The target was a bacterial helix-turn-helix domain-containing protein.

Target sequence: MDYMTLKEAAEKWGVTPRRVNYYCAGGRIPGAVKMAGVWLLPKTAEKPLDGRTKHGKEQKNAKDTLCRR

Starting minibinder sequence: SMLFRMLRLLYQMFMYMLREGASRRELRRFRRMVRFNTRRAGVSSSIVEAFLDNFARNLRRIRRSARGAFSPAEAARIKRLLDRALAASDAAQ

The predicted pose of the binder on its target:
């Protein structure tokens, strides 16, 4: 299996390396492993979807929708 | 996986060299060997350079971790593999 670095994943997904690190540390990237201080991700890994675009806002908006009447 | 076993061995070799008081010259020789062997194994240069950068950035911490890191048998094995890898790299240059 081919692997990519945090920086490569960040470039591929259009996010910062810090955000990719959060994904990896949170266990959100299947197959990602930290080897001797370096995160390696499967090249086939996809950017996590849930909560990224709407997690905080839509969860709050869903509750607000119930309250909106 | 073969990649992960190789990277772990390279990390152990680095720890061993630091435990043994490797000079800057010896560490440069090690980095050349890492690039040579990983290139032969088809490891992408981005992974190799991230790994080497991590070594440089964490030198003091890794040196501390290397104290007492290996049993005599483990150290002997790592030394044999390190010497072999360095010789192969040197012969190719």
């Amino acid at each position: 299996m081919d692997y990519m670095t945090l920086k490569e994943a960040a470039e591929k997904w259009g996010v910062t390396p810090r955000r990719v690190n959060y994904y990896c540390a949170g266990g959100r990237i299947p197959g990602a492993v930290k080897m001797a201080g370096v995160w390696l991700l499967p090249k086939t890994a996809e950017k996590p979807l849930d909560g990224r675009t709407k997690h905080g806002k839509e969860q709050k908006n869903a509750k607000d929708t119930l309250c909106r009447r | 996986s073969m990649l992960f076993r190789m990277l772990r061995l390279l990390y152990q070799m680095f720890m061993y060299m630091l435990r043994e008081g490797a000079s800057r010259r010896e560490l440069r020789r090690f980095r050349r060997m890492v690039r040579f062997n990983t290139r032969r194994a088809g490891v992408s240069s981005s992974i190799v350079e991230a790994f080497l950068d991590n070594f440089a950035r964490n030198l003091r911490r890794i040196r501390r971790s290397a104290r007492g890191a290996f049993s005599p048998a483990e150290a002997a094995r790592i030394k044999r593999l390190l010497d072999r890898a360095l010789a192969a790299s040197d012969a190719a240059q």

Every structure and every verdict on binding here came from a computed prediction, not from a measurement.

The first design made the edits L3->I/F4->I/N54->V in the starting binder, which served as the reference, the best design so far. Binder L3 and F4, in helix 1, both touched target Y3, and F4 also reached V33, M35 and L40. In helix 3, binder N54 hydrogen-bonded to the backbone of target A36 and lay against G37 and V38. Once these edits were introduced, the predicted binding became far weaker. I3 still met target Y3, but I4 kept only Y3 and V33, and V54 only V38. Losing the broad ring or the hydrogen bond could each have contributed.

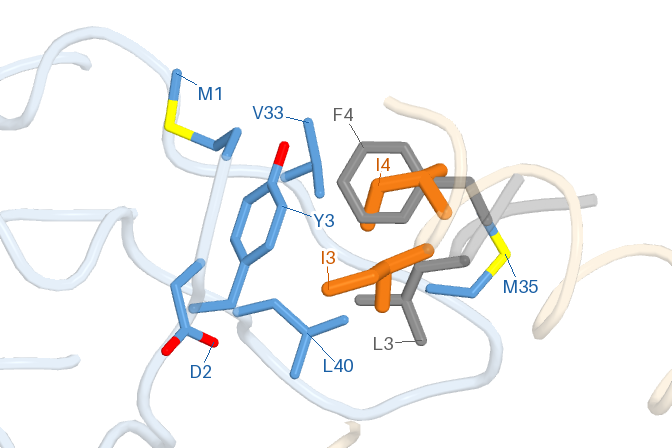
Binder edits F4->I and L3->I near target Y3, V33, M35 and L40, with old side chains gray, new ones orange and target residues blue. These views use one predicted model apiece and draw its polar contacts as dashes; the description keeps to bonds found in a majority of the models.

The next design carried F4->L/L7->M/S46->D. Binder F4 covered the target's hydrophobic patch, L7 grazed target M35 and L40, and S46, in helix 3, hydrogen-bonded to target E8. Given these edits, the model expected greatly diminished binding. L4 fell short of target L40, M7 found no lasting partner, and D46 lay against E8 without the hydrogen bond. Repulsion between the two carboxylates probably added to the cost of thinner packing.

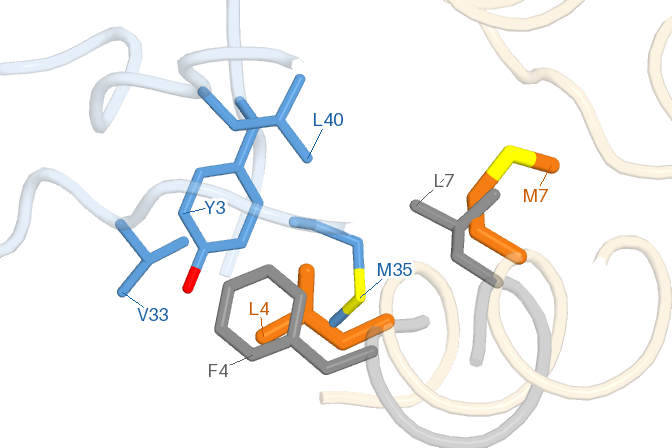
Binder edits F4->L and L7->M beside target Y3, V33, M35 and L40.

S46->Q changed only the binder serine that bonded to target E8. This variant was annotated as lowering predicted affinity. Glutamine still touched E8 but made no hydrogen bond, and binder L3 lost its contact with target Y3. Although glutamine can donate hydrogen bonds, it may have been too long to place its amide where the serine hydroxyl had been.

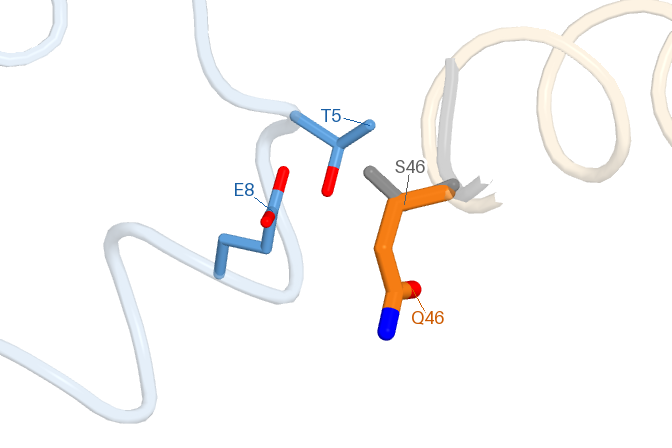
Binder edit S46->Q with target T5 and E8.

F4->M/L7->R/I47->V replaced the binder's ring on the hydrophobic patch, the leucine at its edge, and a helix 3 isoleucine that rested on target Y3 and L40. Introducing them gave a steep decline in predicted binding. The binder could not be placed reliably, so no new contacts could be read. Trimming two hydrophobic side chains while bringing a charge near the patch was a plausible cause.

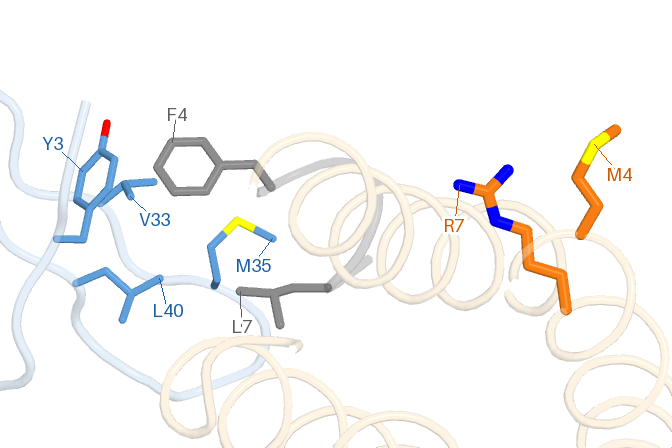
Binder edits F4->M and L7->R, overlaid on the reference pose, near target Y3, V33, M35 and L40.

L7->I/R8->Y/Y11->V ran along binder helix 1, where L7 brushed target M35 and L40, R8 brushed M35, and Y11 lay against A36. With these edits in place, the design became a tighter binder in the prediction, and it took over as the reference. I7 now packed against target M35, Y8 had no consistent contact, and V11 only skimmed A36, while binder F4 lost target L40. The closer fit on M35 may have helped, but no edit could be credited alone.

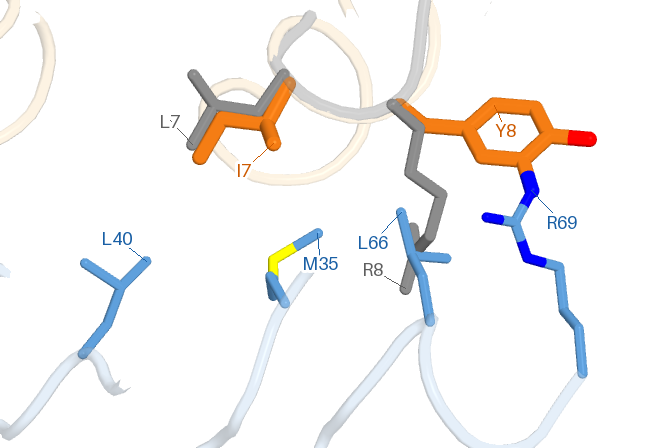
Binder edits L7->I and R8->Y near target M35, L40, L66 and R69, with the old binder overlaid on the new pose.

I7->M then replaced the new isoleucine that sat on target M35. Given this edit, the expected binding was sharply diminished. Methionine also touched M35, so the contacts did not explain the result. Possibly the stiffer, branched isoleucine fitted with less loss of side-chain freedom.

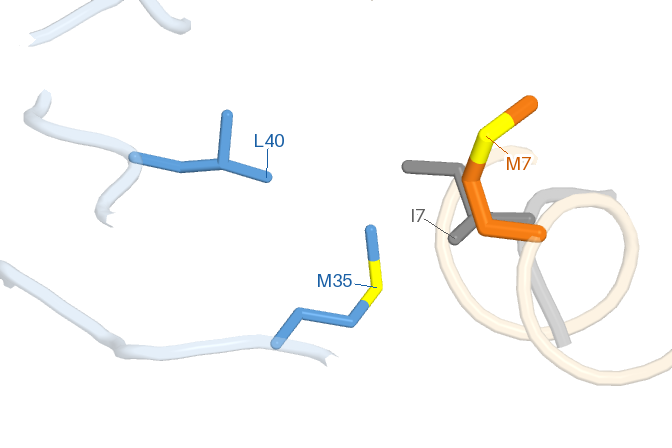
Binder edit I7->M beside target M35 and L40.

F4->V/Y8->V/F51->N removed three rings from the binder. In the reference, F4 touched target Y3, V33 and M35, Y8 had no stable partner, and F51, in helix 3, lay on target M35, A36, V38 and L40. The prediction marked this variant as strongly affinity-lowering. No dependable arrangement of the complex emerged, probably because the smaller residues could not replace the nonpolar surface of the two phenylalanines.

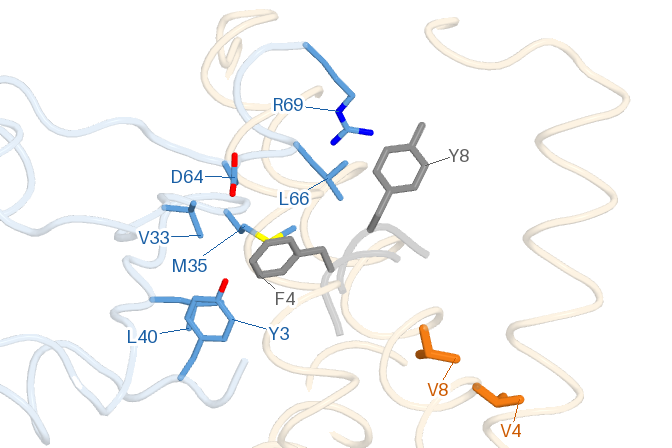
Binder edits F4->V and Y8->V, overlaid on the reference pose, with target residues including Y3, V33, M35 and L40.

F51->A, made alone, cut the binder ring on target M35, A36, V38 and L40 back to a methyl group. What followed was a large decline in predicted binding. The model could no longer settle on a position for the binder, which suggested that this ring was an anchor whose space alanine could not fill.

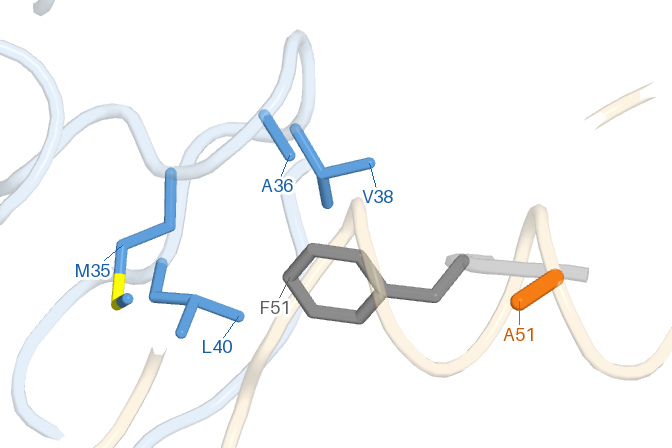
Binder edit F51->A, overlaid on the reference pose, against target M35, A36, V38 and L40.

L3->Y/I47->K/F51->Y altered the binder leucine on target Y3, the isoleucine on Y3 and L40, and the phenylalanine on M35, A36, V38 and L40. Once these were introduced, the design was modelled as a much weaker binder. Its placement was too uncertain to give contacts. Burying a lysine charge against nonpolar residues is generally costly, though this design did not isolate that effect.

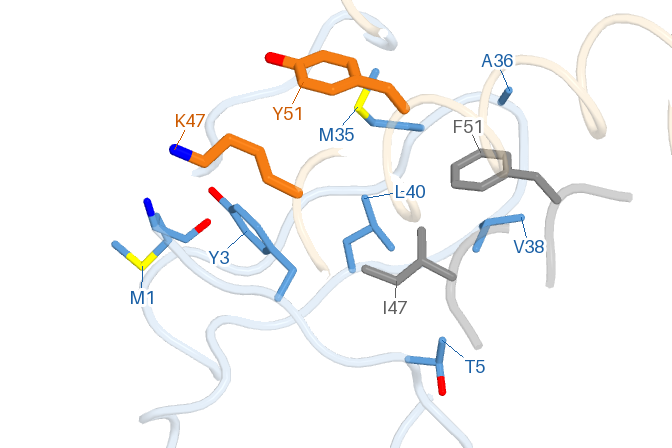
Binder edits F51->Y and I47->K, overlaid on the reference pose, near target Y3, M35, A36, V38 and L40.

I47->Y put an aromatic residue where the binder isoleucine met target Y3 and L40. Given that exchange, the model expected far poorer binding. It found no convincing way to dock the binder, perhaps because the long, flat tyrosine did not fit a space suited to a compact side chain.

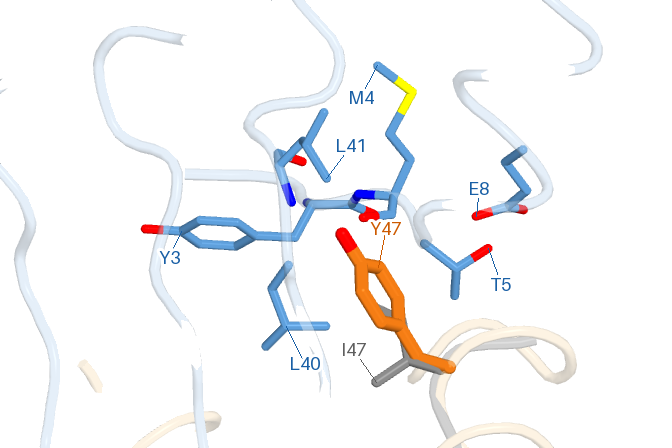
Binder edit I47->Y, overlaid on the reference pose, near target Y3, T5, E8 and L40.

F51->Y by itself added a hydroxyl to the binder ring lying on target M35, A36, V38 and L40. The variant was annotated as affinity-enhancing in the prediction and became the reference. Y51 hydrogen-bonded to the backbone of target M35 while still packing against M35, A36 and V38. It gave up target L40, which binder F4 regained. Tyrosine probably helped by keeping the ring and adding a directional polar contact. The same edit had been part of L3->Y/I47->K/F51->Y, where its companions evidently masked the benefit.

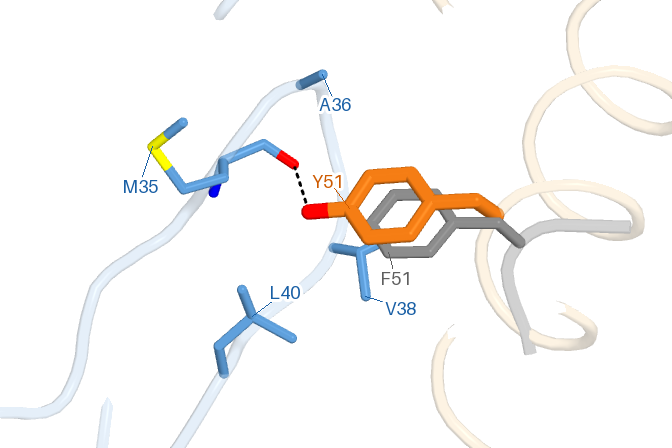
Binder edit F51->Y with target M35, A36, V38 and L40.

The next design was I7->V/R61->Y/I62->L. In the new reference, binder I7 only grazed target A36 and L40, and R61 and I62, farther along helix 3, had no regular contact with the target. Introducing these edits brought a severe decline in computed binding. The binder shifted, with V7 on target M35, L62 on target L66 and Y61 unengaged, and binder F4 lost target L40. The new contacts apparently did not make up for disturbing the existing fit.

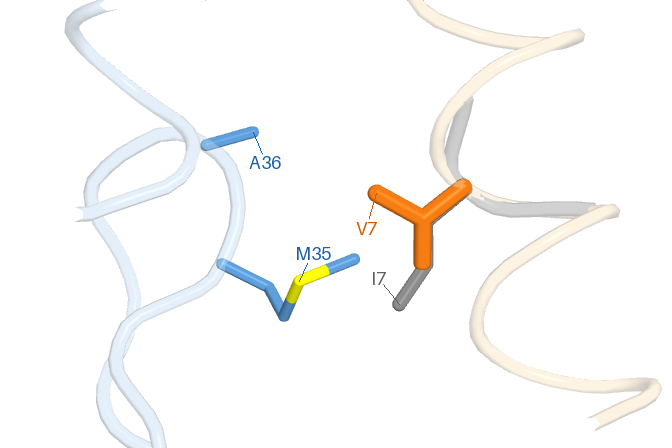
Binder edit I7->V near target M35 and A36, with the old binder overlaid on the new pose.

S46->A removed just the binder hydroxyl that bonded to target E8. Once it was gone, the predicted binding became far weaker. No trustworthy model of the complex remained. Alanine is small and suits helices, so the missing hydrogen bond was the likeliest cause, in keeping with the aspartate and glutamine designs, which had also lost it.

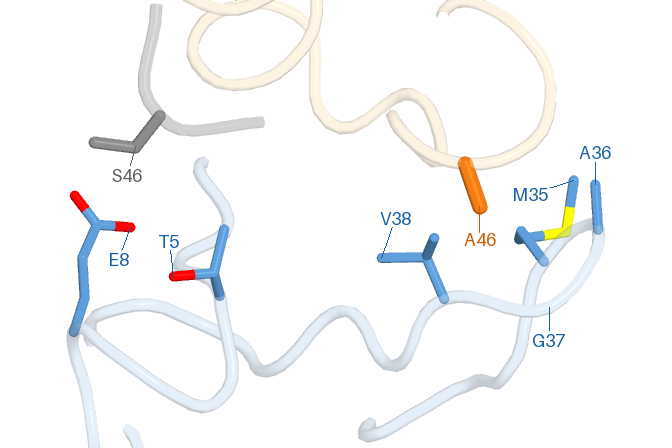
Binder edit S46->A, overlaid on the reference pose, with target residues including T5 and E8.

L3->R/F4->L/N54->D affected both contacting helices. Binder L3 touched target Y3, F4 spanned Y3, V33, M35 and L40, and N54 lay on V38, now hydrogen-bonding to the backbone of target G37. Given these edits, binding was expected to be greatly diminished. The binder's position was left unresolved. Two new charges and a lost ring were all possible causes, and charged aspartate lacks the hydrogen-bond donor that asparagine offers.

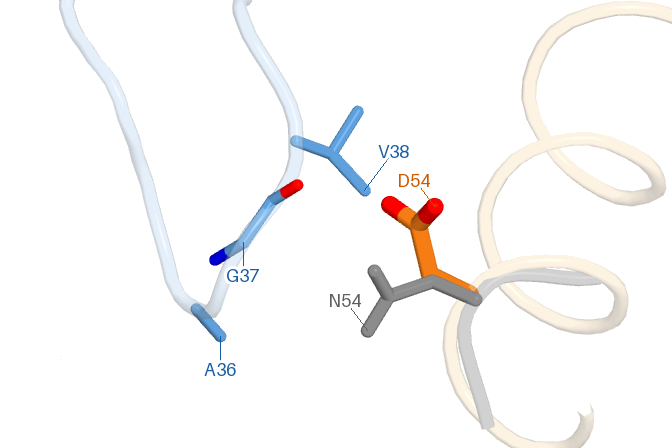
Binder edit N54->D, overlaid on the reference pose, beside target A36, G37 and V38.

F4->I/V11->Y/Y51->F changed the binder ring on the hydrophobic patch, the valine that skimmed target A36, and the tyrosine bonded to the M35 backbone. This variant was classed as lowering predicted affinity by a wide margin. I4 touched only target M35, Y11 packed against A36, and F51 regained L40 but lacked the hydrogen bond. Binder S46 also stopped packing against target E8. Reversing the helpful tyrosine edit probably compounded the reduced coverage at position 4.

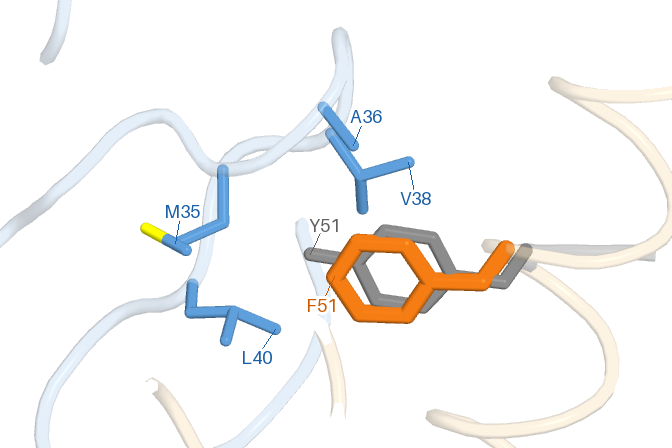
Binder edit Y51->F against target M35, A36, V38 and L40.

I47->T exchanged the binder isoleucine on target Y3 and L40 for a smaller, polar residue with similar branching. The result was a large drop in modelled binding. The binder could not be located with any certainty. Branching alone seemed insufficient, and the site probably needed the nonpolar bulk of isoleucine as well.

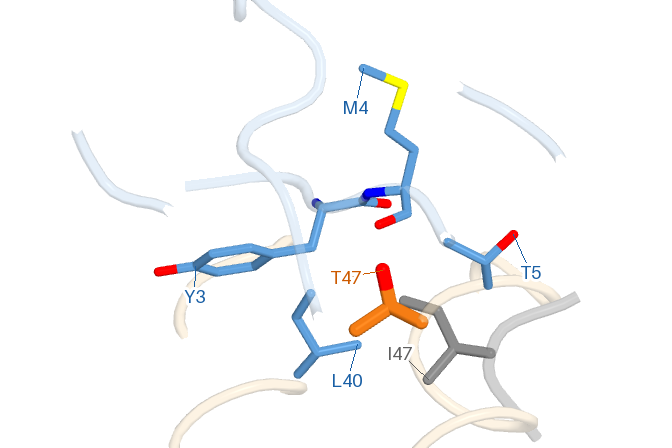
Binder edit I47->T, overlaid on the reference pose, near target Y3, M4, T5 and L40.

I47->F replaced the same contact with target Y3 and L40 by a larger hydrophobic residue. With phenylalanine introduced, the design became a much weaker predicted binder. The binder moved, F47 made no sustained contact, and binder F4 lost target V33. Together with the tyrosine design, this suggested that shape mattered at position 47 as well as hydrophobicity.

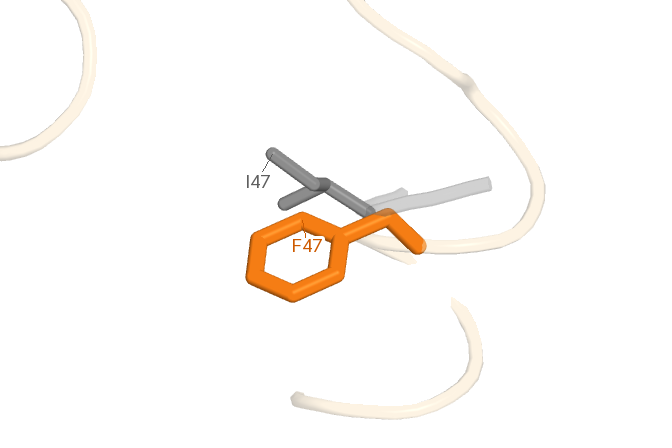
Binder edit I47->F, with the old binder overlaid on the new pose and no target residue near enough to draw.

S44->W/Y51->F/R61->V changed a binder loop serine that brushed target E8, the tyrosine bonded to target M35, and an arginine with no settled contact. Given this combination, the model expected much reduced binding. It offered no reliable geometry for the complex. Losing the tyrosine hydroxyl probably cost something, and tryptophan may have crowded the region around E8.

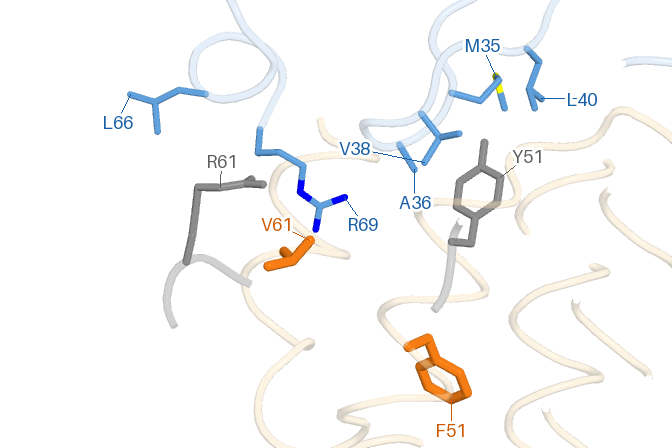
Binder edits Y51->F and R61->V, overlaid on the reference pose, with target M35, A36, V38, L40, L66 and R69.

I7->L/Y51->N/R61->K replaced the binder isoleucine lightly touching target A36 and L40, the tyrosine on M35, A36 and V38, and the unengaged arginine. The variant was predicted to be strongly affinity-lowering. How it would sit on the target was unclear. Asparagine can form hydrogen bonds but has neither the reach nor the surface of tyrosine, a likely liability given the earlier alanine result at position 51.

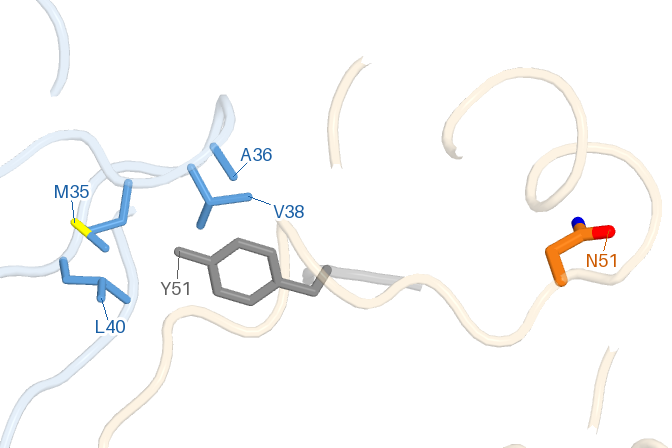
Binder edit Y51->N, overlaid on the reference pose, beside target M35, A36, V38 and L40.

The best design overall carried L7->I/R8->Y/Y11->V/F51->Y. It was predicted to bind better than the starting binder, and its interface was modelled with confidence.

Final sequence: SMLFRMIYLLVQMFMYMLREGASRRELRRFRRMVRFNTRRAGVSSSIVEAYLDNFARNLRRIRRSARGAFSPAEAARIKRLLDRALAASDAAQ

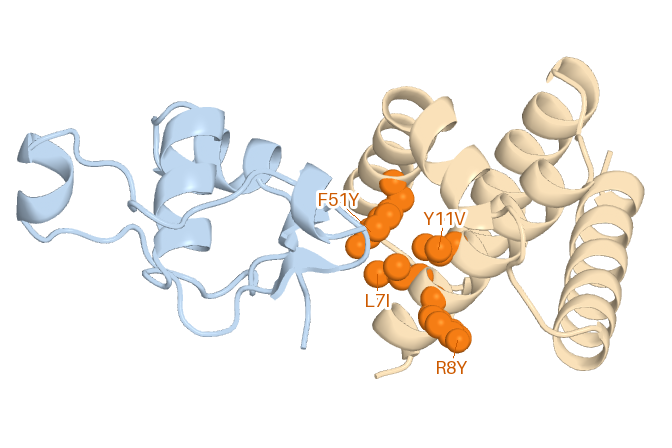
The whole final complex, with the target pale blue, the binder pale orange and the side chains that differ from the start as orange spheres.

The predictions favored a binder that covered the target's hydrophobic patch with two aromatic rings. At binder position 4, phenylalanine spanned target Y3, V33, M35 and L40, and every design replacing it fared far worse, though always with other edits present. At position 51, tyrosine was preferred to phenylalanine, lying on target M35, A36 and V38 and bonding to the M35 backbone. Position 47 called for isoleucine against target Y3 and L40, and position 46 for serine, whose short side chain bonded to target E8.

The evidence was less direct for binder L3 on target Y3 and binder N54 at the backbone of the target's A36 and G37 loop, since neither was edited alone. Binder I7, Y8 and V11 were favored as a group, with isoleucine preferred to methionine at position 7. The predictions argued against shrinking either ring, putting an aromatic or polar residue at position 47, and removing the hydroxyl at position 46. More tentatively, they also disfavored charges on the hydrophobic patch and an acidic side chain beside target E8.